Lessons from redesigning a minibinder against a HigA-family antidote protein

The target is an addiction module antidote protein of the HigA family, from Candidatus Brocadiales.

Target sequence: MTRQPTHPGEILKEDVFPALKLKPSKAAEALQISRQYMSDILNCHKPLTPFLCLKVGKLAGNGPELWMNMQSKYNLWEAQQNRENQKILAGVPTLKDLESTLKG

Starting design, a 94-residue minibinder: DDDDDDDDDDDDARRRRRVRRLLRTILNLLDLAEDYIGKNDPEAYEELARRVHKFISRLRDDPDDDEAIEAARALIIRLSNFISEALQEEEEEQ

The predicted pose of the binder on its target:
Amino acid sequence: MTRQPTHPGEILKEDVFPALKLKPSKAAEALQISRQYMSDILNCHKPLTPFLCLKVGKLAGNGPELWMNMQSKYNLWEAQQNRENQKILAGVPTLKDLESTLKG
Amino acid sequence: DDDDDDDDDDDDARRRRRVRRLLRTILNLLDLAEDYIGKNDPEAYEELARRVHKFISRLRDDPDDDEAIEAARALIIRLSNFISEALQEEEEEQ
Repeated sequence: MTRQPTHPGEILKEDVFPALKLKPSKAAEALQISRQYMSDILNCHKPLTPFLCLKVGKLAGNGPELWMNMQSKYNLWEAQQNRENQKILAGVPTLKDLESTLKG
Repeated sequence: DDDDDDDDDDDDARRRRRVRRLLRTILNLLDLAEDYIGKNDPEAYEELARRVHKFISRLRDDPDDDEAIEAARALIIRLSNFISEALQEEEEEQ
């Protein structure tokens, strides 16, 4: 029953850009990305890549690491919720399982 | 100036959704702070967590408290910056 982690795009859209009084179109211009790409980030349809985290961290003044870590937590959660991934993961052995069959 | 509220019943669901988002965001940032600050300074993290949980309880008890809502918005920014500073200081010392 783990709380869904926050996609960093949500914080940019709802908290950071409003605090900076920065409209999405101006943010896209400042970050040197298309308006469509900015929209996809803010609507949590695309991840912040490492380079985008560097640009966002510079724009927001708080460095890239926060953004990278938030995105990583969200990505892991999203992968865990995927039913096809769950089926595949069920077939992945632990190292202990492998040691039982890989008597060296 | 006591503009005591744009508390319109039609807006009540929107306000509650906004408060839930703020609370979820603050709690997720606190989890992140535990991962990066709590390892190096568990007492500092525990003091931060105590203050944040008191604030969360206040907002849960009275979600129409406009001052608490504005403080929550500010808290999100302050927590974000605090975590970022801790991460940068750890990187520089390495």

Every structure and every ranking here is computed; nothing has been measured in a laboratory.

The first variant is built on the starting design, which serves as the working design until something ranks above it. It carries p.Leu22Tyr + p.Leu27Glu on the binder's helix 1 and p.Ile76Tyr on its helix 3, and it ranks far worse in the predictions. In the working design, Leu27 lies against the target's Arg3, Ile76 rests on the target's Asp15, and Leu22 only grazes Asp15. With all three replaced, the model finds no placement reliable enough to read contacts from. Swapping greasy side chains for charged or bulkier polar ones may be the cause, but the three changes cannot be told apart. The working design stays as it is.

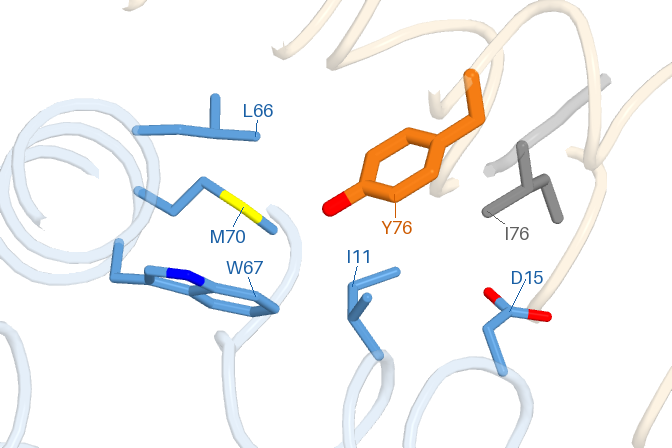
Close-up of p.Ile76Tyr, with the old side chain in gray, the new one in orange and the target's Ile11, Asp15, Leu66, Trp67 and Met70 in blue. Dashes in these pictures mark polar contacts in a single prediction; the text follows the consensus of the predictions, so the two can differ.

Next comes a single replacement in the middle of helix 1, p.Asn28Glu. It is predicted to be strongly harmful. Asn28 is a busy residue: its side chain hydrogen-bonds to the target's Arg3 and Thr6 and to the backbone of Gln4, and it also touches Pro5. With glutamate there, the predicted complex is too uncertain to interpret. Glutamate is longer than asparagine and carries a charge, so it probably cannot reproduce that set of polar contacts, even with a positive arginine nearby. Asn28 is kept.

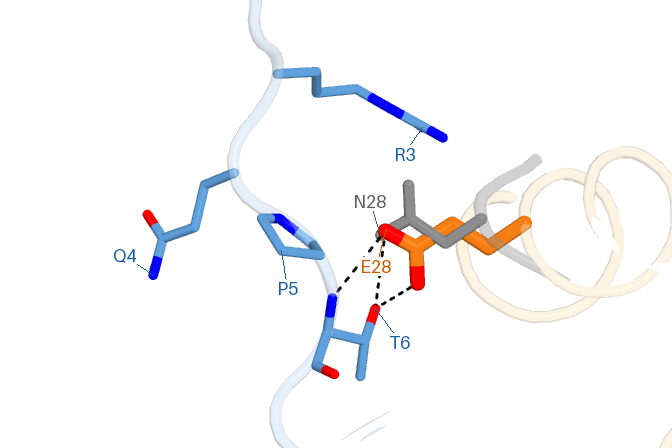
Close-up of p.Asn28Glu with the target's Arg3, Gln4, Pro5 and Thr6.

Three helix 1 positions change together in p.Leu27Tyr + p.Asp31Phe + p.Tyr36Gln, a much poorer predicted binder than the working design. Two of the positions hold on to their partners: Tyr27 still rests on the target's Arg3, and Gln36 still hydrogen-bonds to Asn69. Position 31 differs more. Asp31 forms a salt bridge with Arg3, whereas Phe31 sits against the target's Met1 instead. The binder's Arg24 also loses its contact with Arg3. Losing a negative charge beside Arg3 is a plausible reason for the drop, though the other two replacements may contribute. None is carried forward.

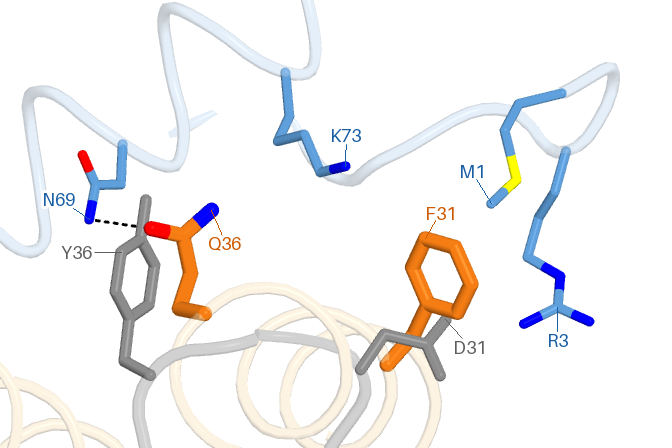
Close-up of p.Tyr36Gln and p.Asp31Phe with the target's Met1, Arg3, Asn69 and Lys73.

The following variant moves to helix 3 with p.Leu87Phe alone, and it is predicted to be harmless, ranking about level with the working design. Leu87 rests against the target's Glu65, and Phe87 does the same. One nonpolar side chain stands in for another, which probably explains why so little changes. A tie is not an improvement, so Leu87 remains.

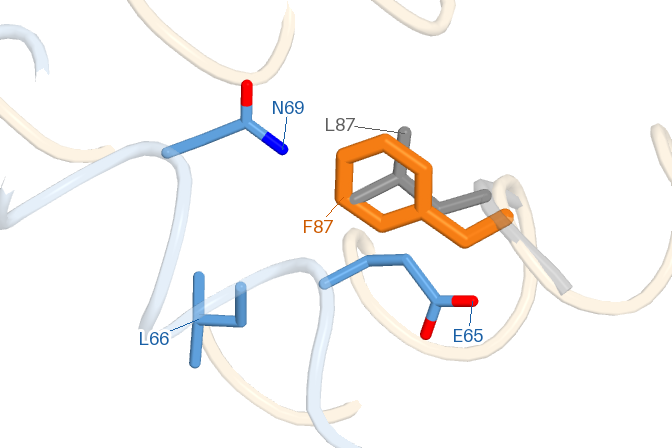
Close-up of p.Leu87Phe with the target's Glu65, Leu66 and Asn69.

With p.Arg24Gln on helix 1 and p.Ile83Leu + p.Glu91Phe on helix 3, the variant ranks worse. The contacts offer little explanation. Gln24 still touches the target's Arg3, and Leu83 still packs against Leu66, as Ile83 does. Glu91 sits near the target's Glu65, a pairing of like charges, yet removing that charge brings no visible benefit here: Phe91 merely skims Glu65. The working design is unchanged.

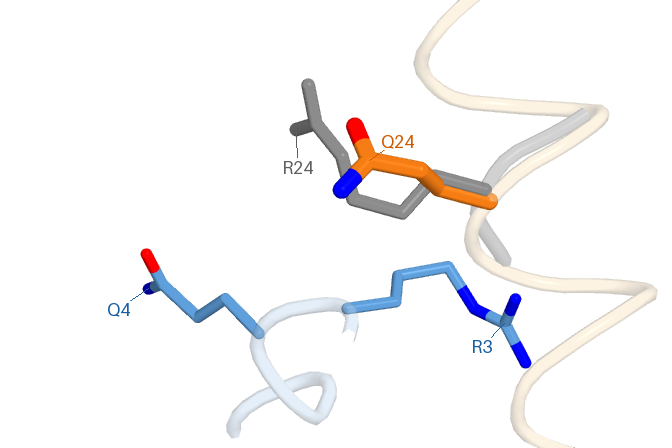
Close-up of p.Arg24Gln with the target's Arg3 and Gln4.

Another helix 1 combination, p.Arg21Gln + p.Asn28Tyr + p.Asp31Asn, ranks far worse. Before the change, Arg21 forms salt bridges with the target's Glu10 and Asp15 and touches Glu14, Asn28 makes its hydrogen bonds to Arg3, Gln4 and Thr6, and Asp31 pairs with Arg3. Afterwards, the model gives no dependable view of the interface. The variant removes two charges that have opposite charges facing them and puts a bulky ring in place of a compact amide, so a weaker predicted fit is unsurprising. How much each replacement matters stays open, and all three are dropped.

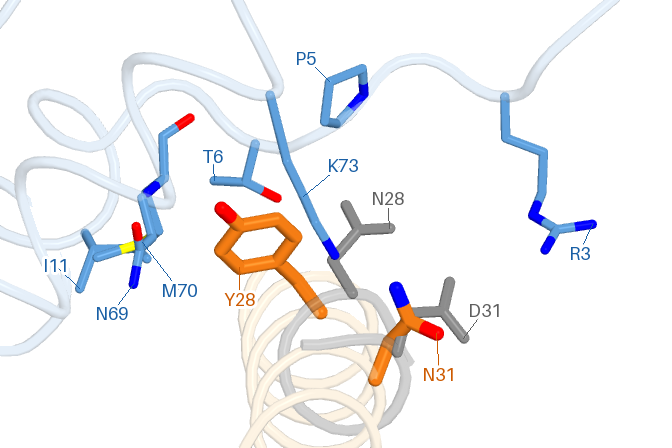
Close-up of p.Asn28Tyr and p.Asp31Asn with the target's Arg3, Pro5, Thr6, Ile11, Asn69, Met70 and Lys73.

On its own, p.Leu27Lys leaves the predicted ranking about where it was. Leucine and lysine both lie against the target's Arg3. That may look odd, since lysine and arginine are both positive, but lysine's long hydrocarbon stretch can probably supply much of the same contact. Leu27 stays, as the change gains nothing.

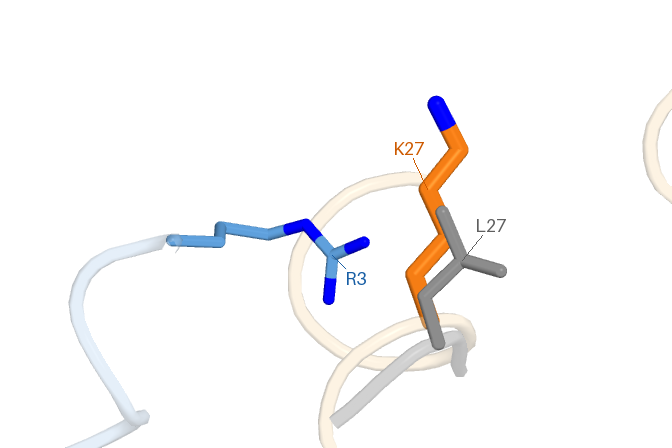
Close-up of p.Leu27Lys with the target's Arg3.

The next variant spans both helices: p.Arg21Asn + p.Tyr36Asn on helix 1 and p.Leu87Arg on helix 3. It is a far poorer predicted binder. In the working design, Arg21 faces the acidic Glu10, Glu14 and Asp15 of the target, Tyr36 packs on and hydrogen-bonds to Asn69, and Leu87 lies on Glu65. No trustworthy arrangement emerges after the changes. Asparagine is much smaller than arginine or tyrosine, so lost reach is one likely factor. Arg87 might be expected to like Glu65, but nothing here tests that separately. The working design stands.

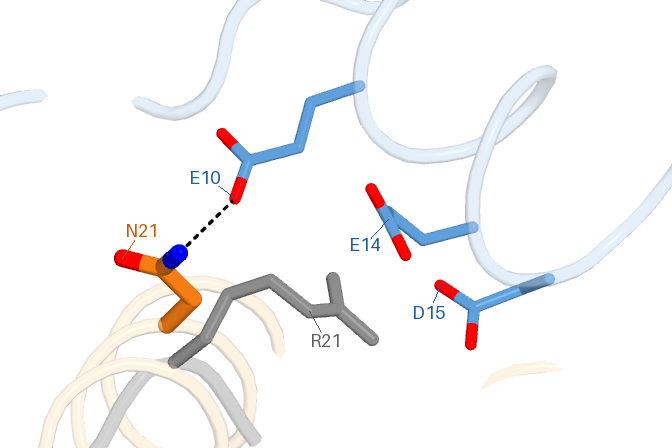
Close-up of p.Arg21Asn with the target's Glu10, Glu14 and Asp15.

Combining p.Arg21Thr + p.Tyr36Trp on helix 1 with p.Glu91Ile on helix 3 gives a variant that ranks worse. Thr21 keeps a contact with the target's Glu10 but loses the salt bridges. Trp36 still packs on and hydrogen-bonds to Asn69, and Ile91 now rests on Glu65. Elsewhere, the binder's Thr25 picks up a hydrogen bond to the target's Thr6, while Ile77 loses touch with Ala19. With gains and losses mixed like this, the contacts do not single out a cause. Nothing carries over.

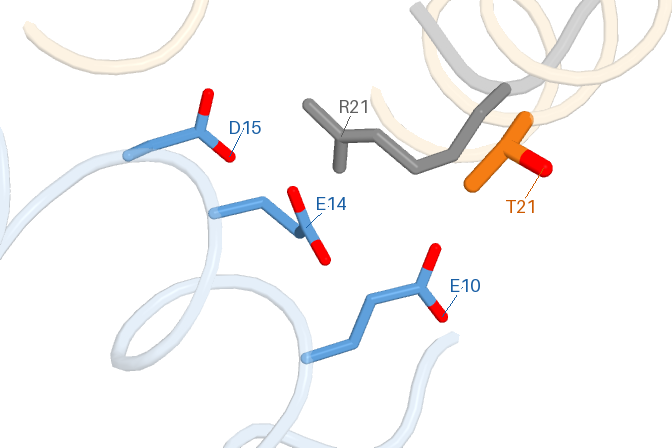
Close-up of p.Arg21Thr with the target's Glu10, Glu14 and Asp15.

For p.Asp31Lys + p.Tyr36His on helix 1 and p.Ser84Gln on helix 3, the prediction is again strongly harmful. Asp31 pairs with the target's Arg3, Tyr36 engages Asn69, and Ser84 hydrogen-bonds to the backbone of Asn62. The new interface cannot be read with confidence. Lysine at 31 would set a positive charge near a positive arginine, a likely source of repulsion, but the other two replacements may also do damage. The earlier residues remain.

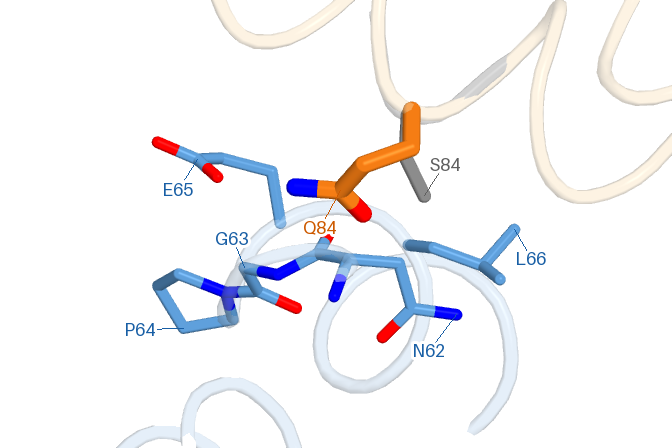
Close-up of p.Ser84Gln, with the variant laid onto the earlier design's pose, and the target's Asn62, Gly63, Pro64, Glu65 and Leu66.

A minimal change follows at the busy helix 1 position: p.Asn28Asp, nearly the same size and shape. It ranks far worse. Asp28 gains a salt bridge with the target's Arg3 and hydrogen-bonds to Thr6, through both its side chain and its backbone. What disappears is the hydrogen bond to the backbone of Gln4, along with the contact to Pro5. Nearby, Arg21 loses its salt bridge with Glu10, and Arg24 and Leu27 come away from Arg3. It seems that a neutral amide suits this spot better than a charge, even one that finds a partner. Asn28 stays.

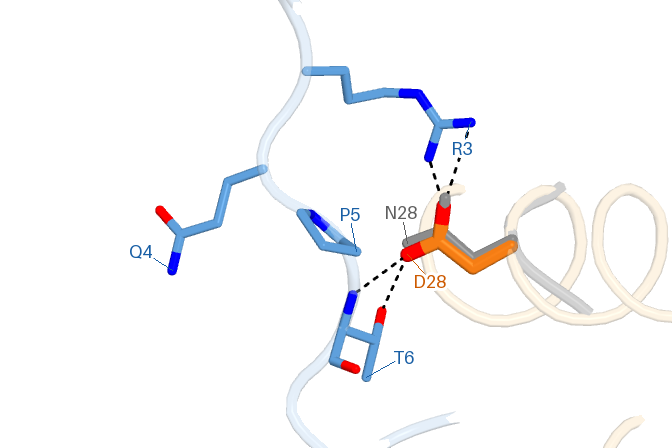
Close-up of p.Asn28Asp with the target's Arg3, Gln4, Pro5 and Thr6.

The variant p.Leu29Phe + p.Asp31Glu + p.Leu87Arg, with two changes on helix 1 and one on helix 3, is a much poorer predicted binder. Leu29 sits close to the target's Ile11 without much contact, Asp31 holds Arg3, and Leu87 covers Glu65. The model no longer places the binder convincingly. Glu31 preserves the negative charge, so charge alone cannot account for the result; added bulk at 29 or a new charge at 87 could each be involved. The working design is kept.

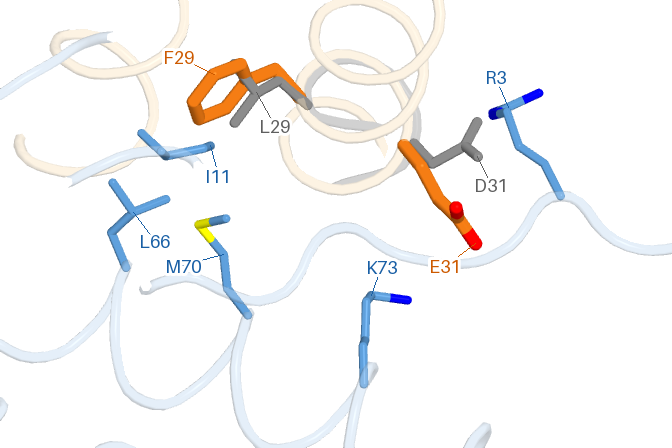
Close-up of p.Leu29Phe and p.Asp31Glu, with the variant laid onto the earlier design's pose, and the target's Arg3, Ile11, Leu66, Met70 and Lys73.

Aspartate returns in p.Asn28Asp + p.Tyr36Asn on helix 1, joined by p.Ile76Val on helix 3. This variant, too, ranks far worse. Asp28 forms the salt bridge with the target's Arg3 and keeps Pro5, but the link to Gln4's backbone is missing again. Asn36 hardly reaches Asn69, which Tyr36 both packs on and hydrogen-bonds to, probably because it is so much smaller. Val76 still rests on Asp15, much as Ile76 does. All three changes are set aside.

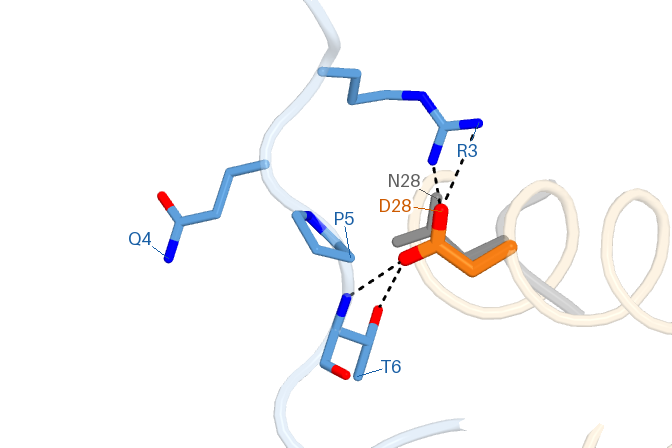
Close-up of p.Asn28Asp with the target's Arg3, Gln4, Pro5 and Thr6.

Taking the side chain away altogether at one helix 1 position, p.Leu27Gly is predicted to be severely harmful. Leu27 covers part of the target's Arg3, whereas Gly27 has only a backbone hydrogen bond to it. Arg24 loses its contact with Arg3, and Asn28 swaps its hydrogen bond there for simple packing. Glycine offers no side chain to pack and tends to loosen helices, so either effect may be at work. Leu27 remains.

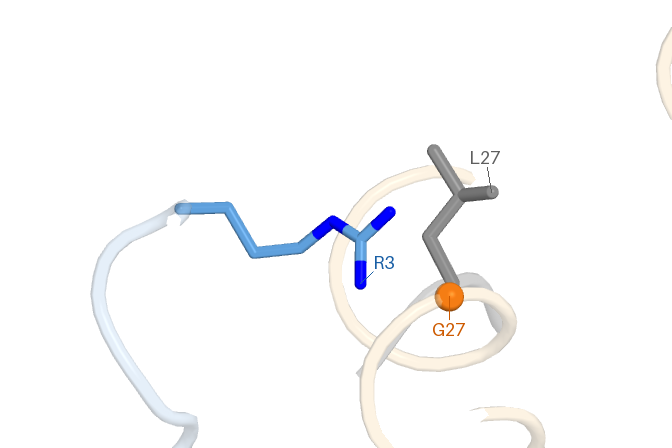
Close-up of p.Leu27Gly with the target's Arg3.

The next variant has p.Asp7Gly + p.Arg21Gly on helix 1 and p.Leu87Met on helix 3. It ranks better and becomes the working design, so all three replacements are carried forward. Position 7 has no steady contact with the target before or after. Gly21 gives up Arg21's salt bridges and scarcely meets Glu10. Met87, however, reaches Glu65, Leu66 and Asn69, where Leu87 touches only Glu65; its long, flexible, nonpolar side chain plausibly helps. Thr25 also gains a hydrogen bond to the target's Thr6, and Leu29 now packs on Met70, while Asp35 loses its salt bridge with Lys73. The three changes arrive together, so none can claim the improvement.

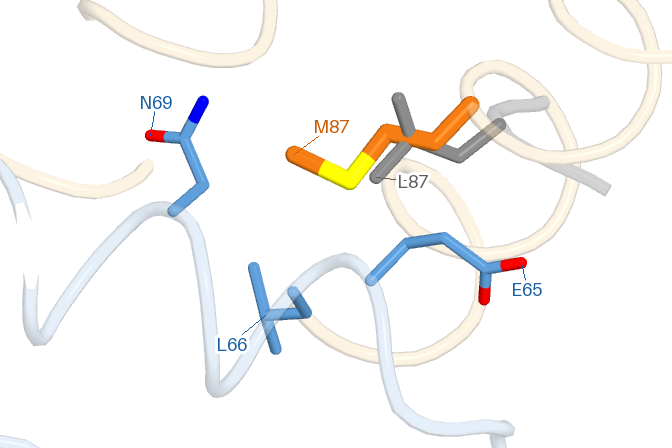
Close-up of p.Leu87Met with the target's Glu65, Leu66 and Asn69.

On this new background, p.Asn28Asp is tried alone once more, and it ranks far worse. The pattern is familiar: Asp28 has its salt bridge with the target's Arg3 and its hydrogen bonds to Thr6, but not the one to Gln4's backbone, nor the contact with Pro5. Arg24 also loses Arg3. Since the background differs from the earlier test, the preference for a neutral amide looks like a feature of the site. Asn28 is retained.

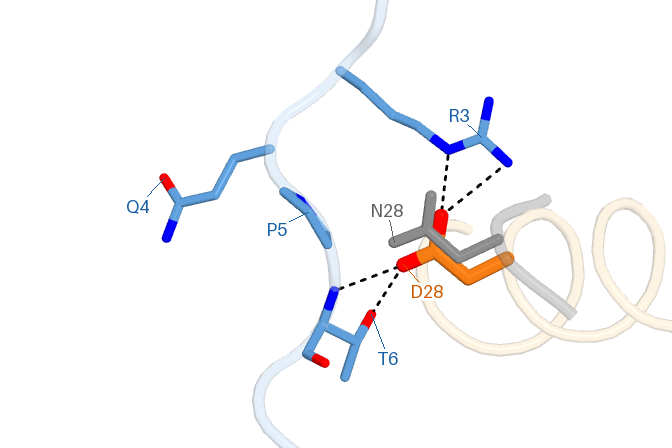
Close-up of p.Asn28Asp with the target's Arg3, Gln4, Pro5 and Thr6.

Then helix 3 receives p.Glu85Arg, a full reversal of charge at a position that does not steadily touch the target. The variant is a better predicted binder and becomes the working design, now carrying Gly7, Gly21, Arg85 and Met87. Arg85 makes no steady contact of its own. Its neighbors do shift: Ser84 adds a hydrogen bond to the side chain of the target's Asn62, and Gln88 now packs on Glu65. Easing the negative charge of an acidic stretch of helix might contribute, but the contacts do not show how.

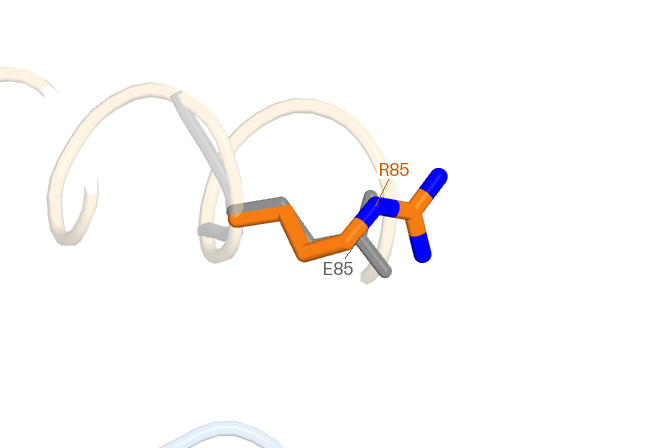
Close-up of p.Glu85Arg, with no target residue near enough to be drawn.

Finally, p.Gly21Thr puts a side chain back on helix 1, and it ranks worse. Thr21 packs against the target's Glu10, which Gly21 scarcely meets, so the variant gains a contact and still loses ground. The contacts do not explain why. Gly21 stays.

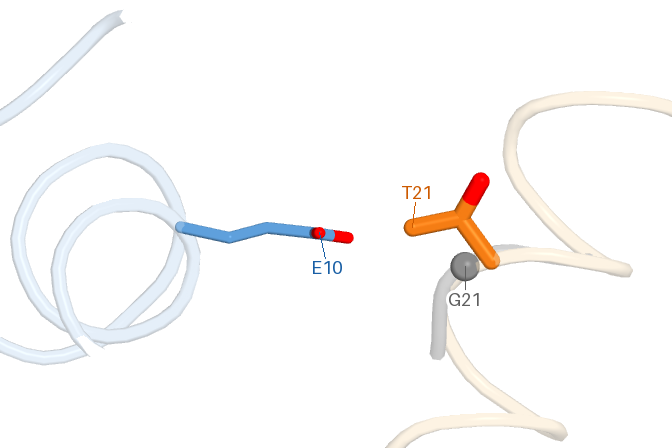
Close-up of p.Gly21Thr with the target's Glu10.

The overall best is therefore the starting design with p.Asp7Gly + p.Arg21Gly + p.Glu85Arg + p.Leu87Met. It ranks better than the starting design, and its predicted interface is confident.

Final design: DDDDDDGDDDDDARRRRRVRGLLRTILNLLDLAEDYIGKNDPEAYEELARRVHKFISRLRDDPDDDEAIEAARALIIRLSNFISRAMQEEEEEQ

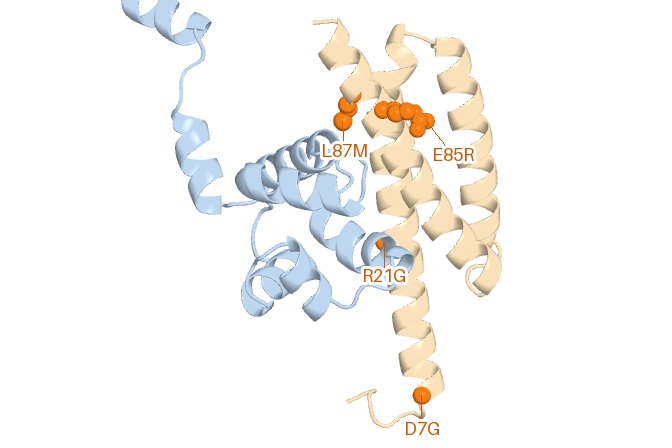
The whole final complex, with the target in pale blue, the binder in pale orange and the side chains that differ from the start as orange spheres.

What does this target want from a binder? The predictions favor, above all, asparagine at position 28, facing the target's loop from Arg3 to Thr6. Aspartate and glutamate each rank far worse there on their own, so a negative charge should be avoided even though Arg3 is close. Position 27 needs a side chain with some length to cover Arg3: leucine and lysine do about equally well, while glycine is strongly disfavored.

Other positions carry more doubt, because their replacements were tested only in groups. Every variant that changes Asp31 or puts a smaller polar residue or histidine in place of Tyr36 ranks far worse, so keeping Asp31 near Arg3 and an aromatic tyrosine near Asn69 is the cautious choice. Ser84, which holds the loop at Asn62, and Ile76, beside Asp15, are also best left alone.

At position 87, beside Glu65 and Leu66, nonpolar side chains look suitable: phenylalanine matches leucine, and methionine is part of the best design. Arginine appears there only in variants that rank far worse. At position 21, glycine is favored over threonine in the improved background, despite making less contact. That is a useful caution, as is the gain from Arg85, which makes no steady contact at all: counting contacts is not enough to foresee how a change will rank.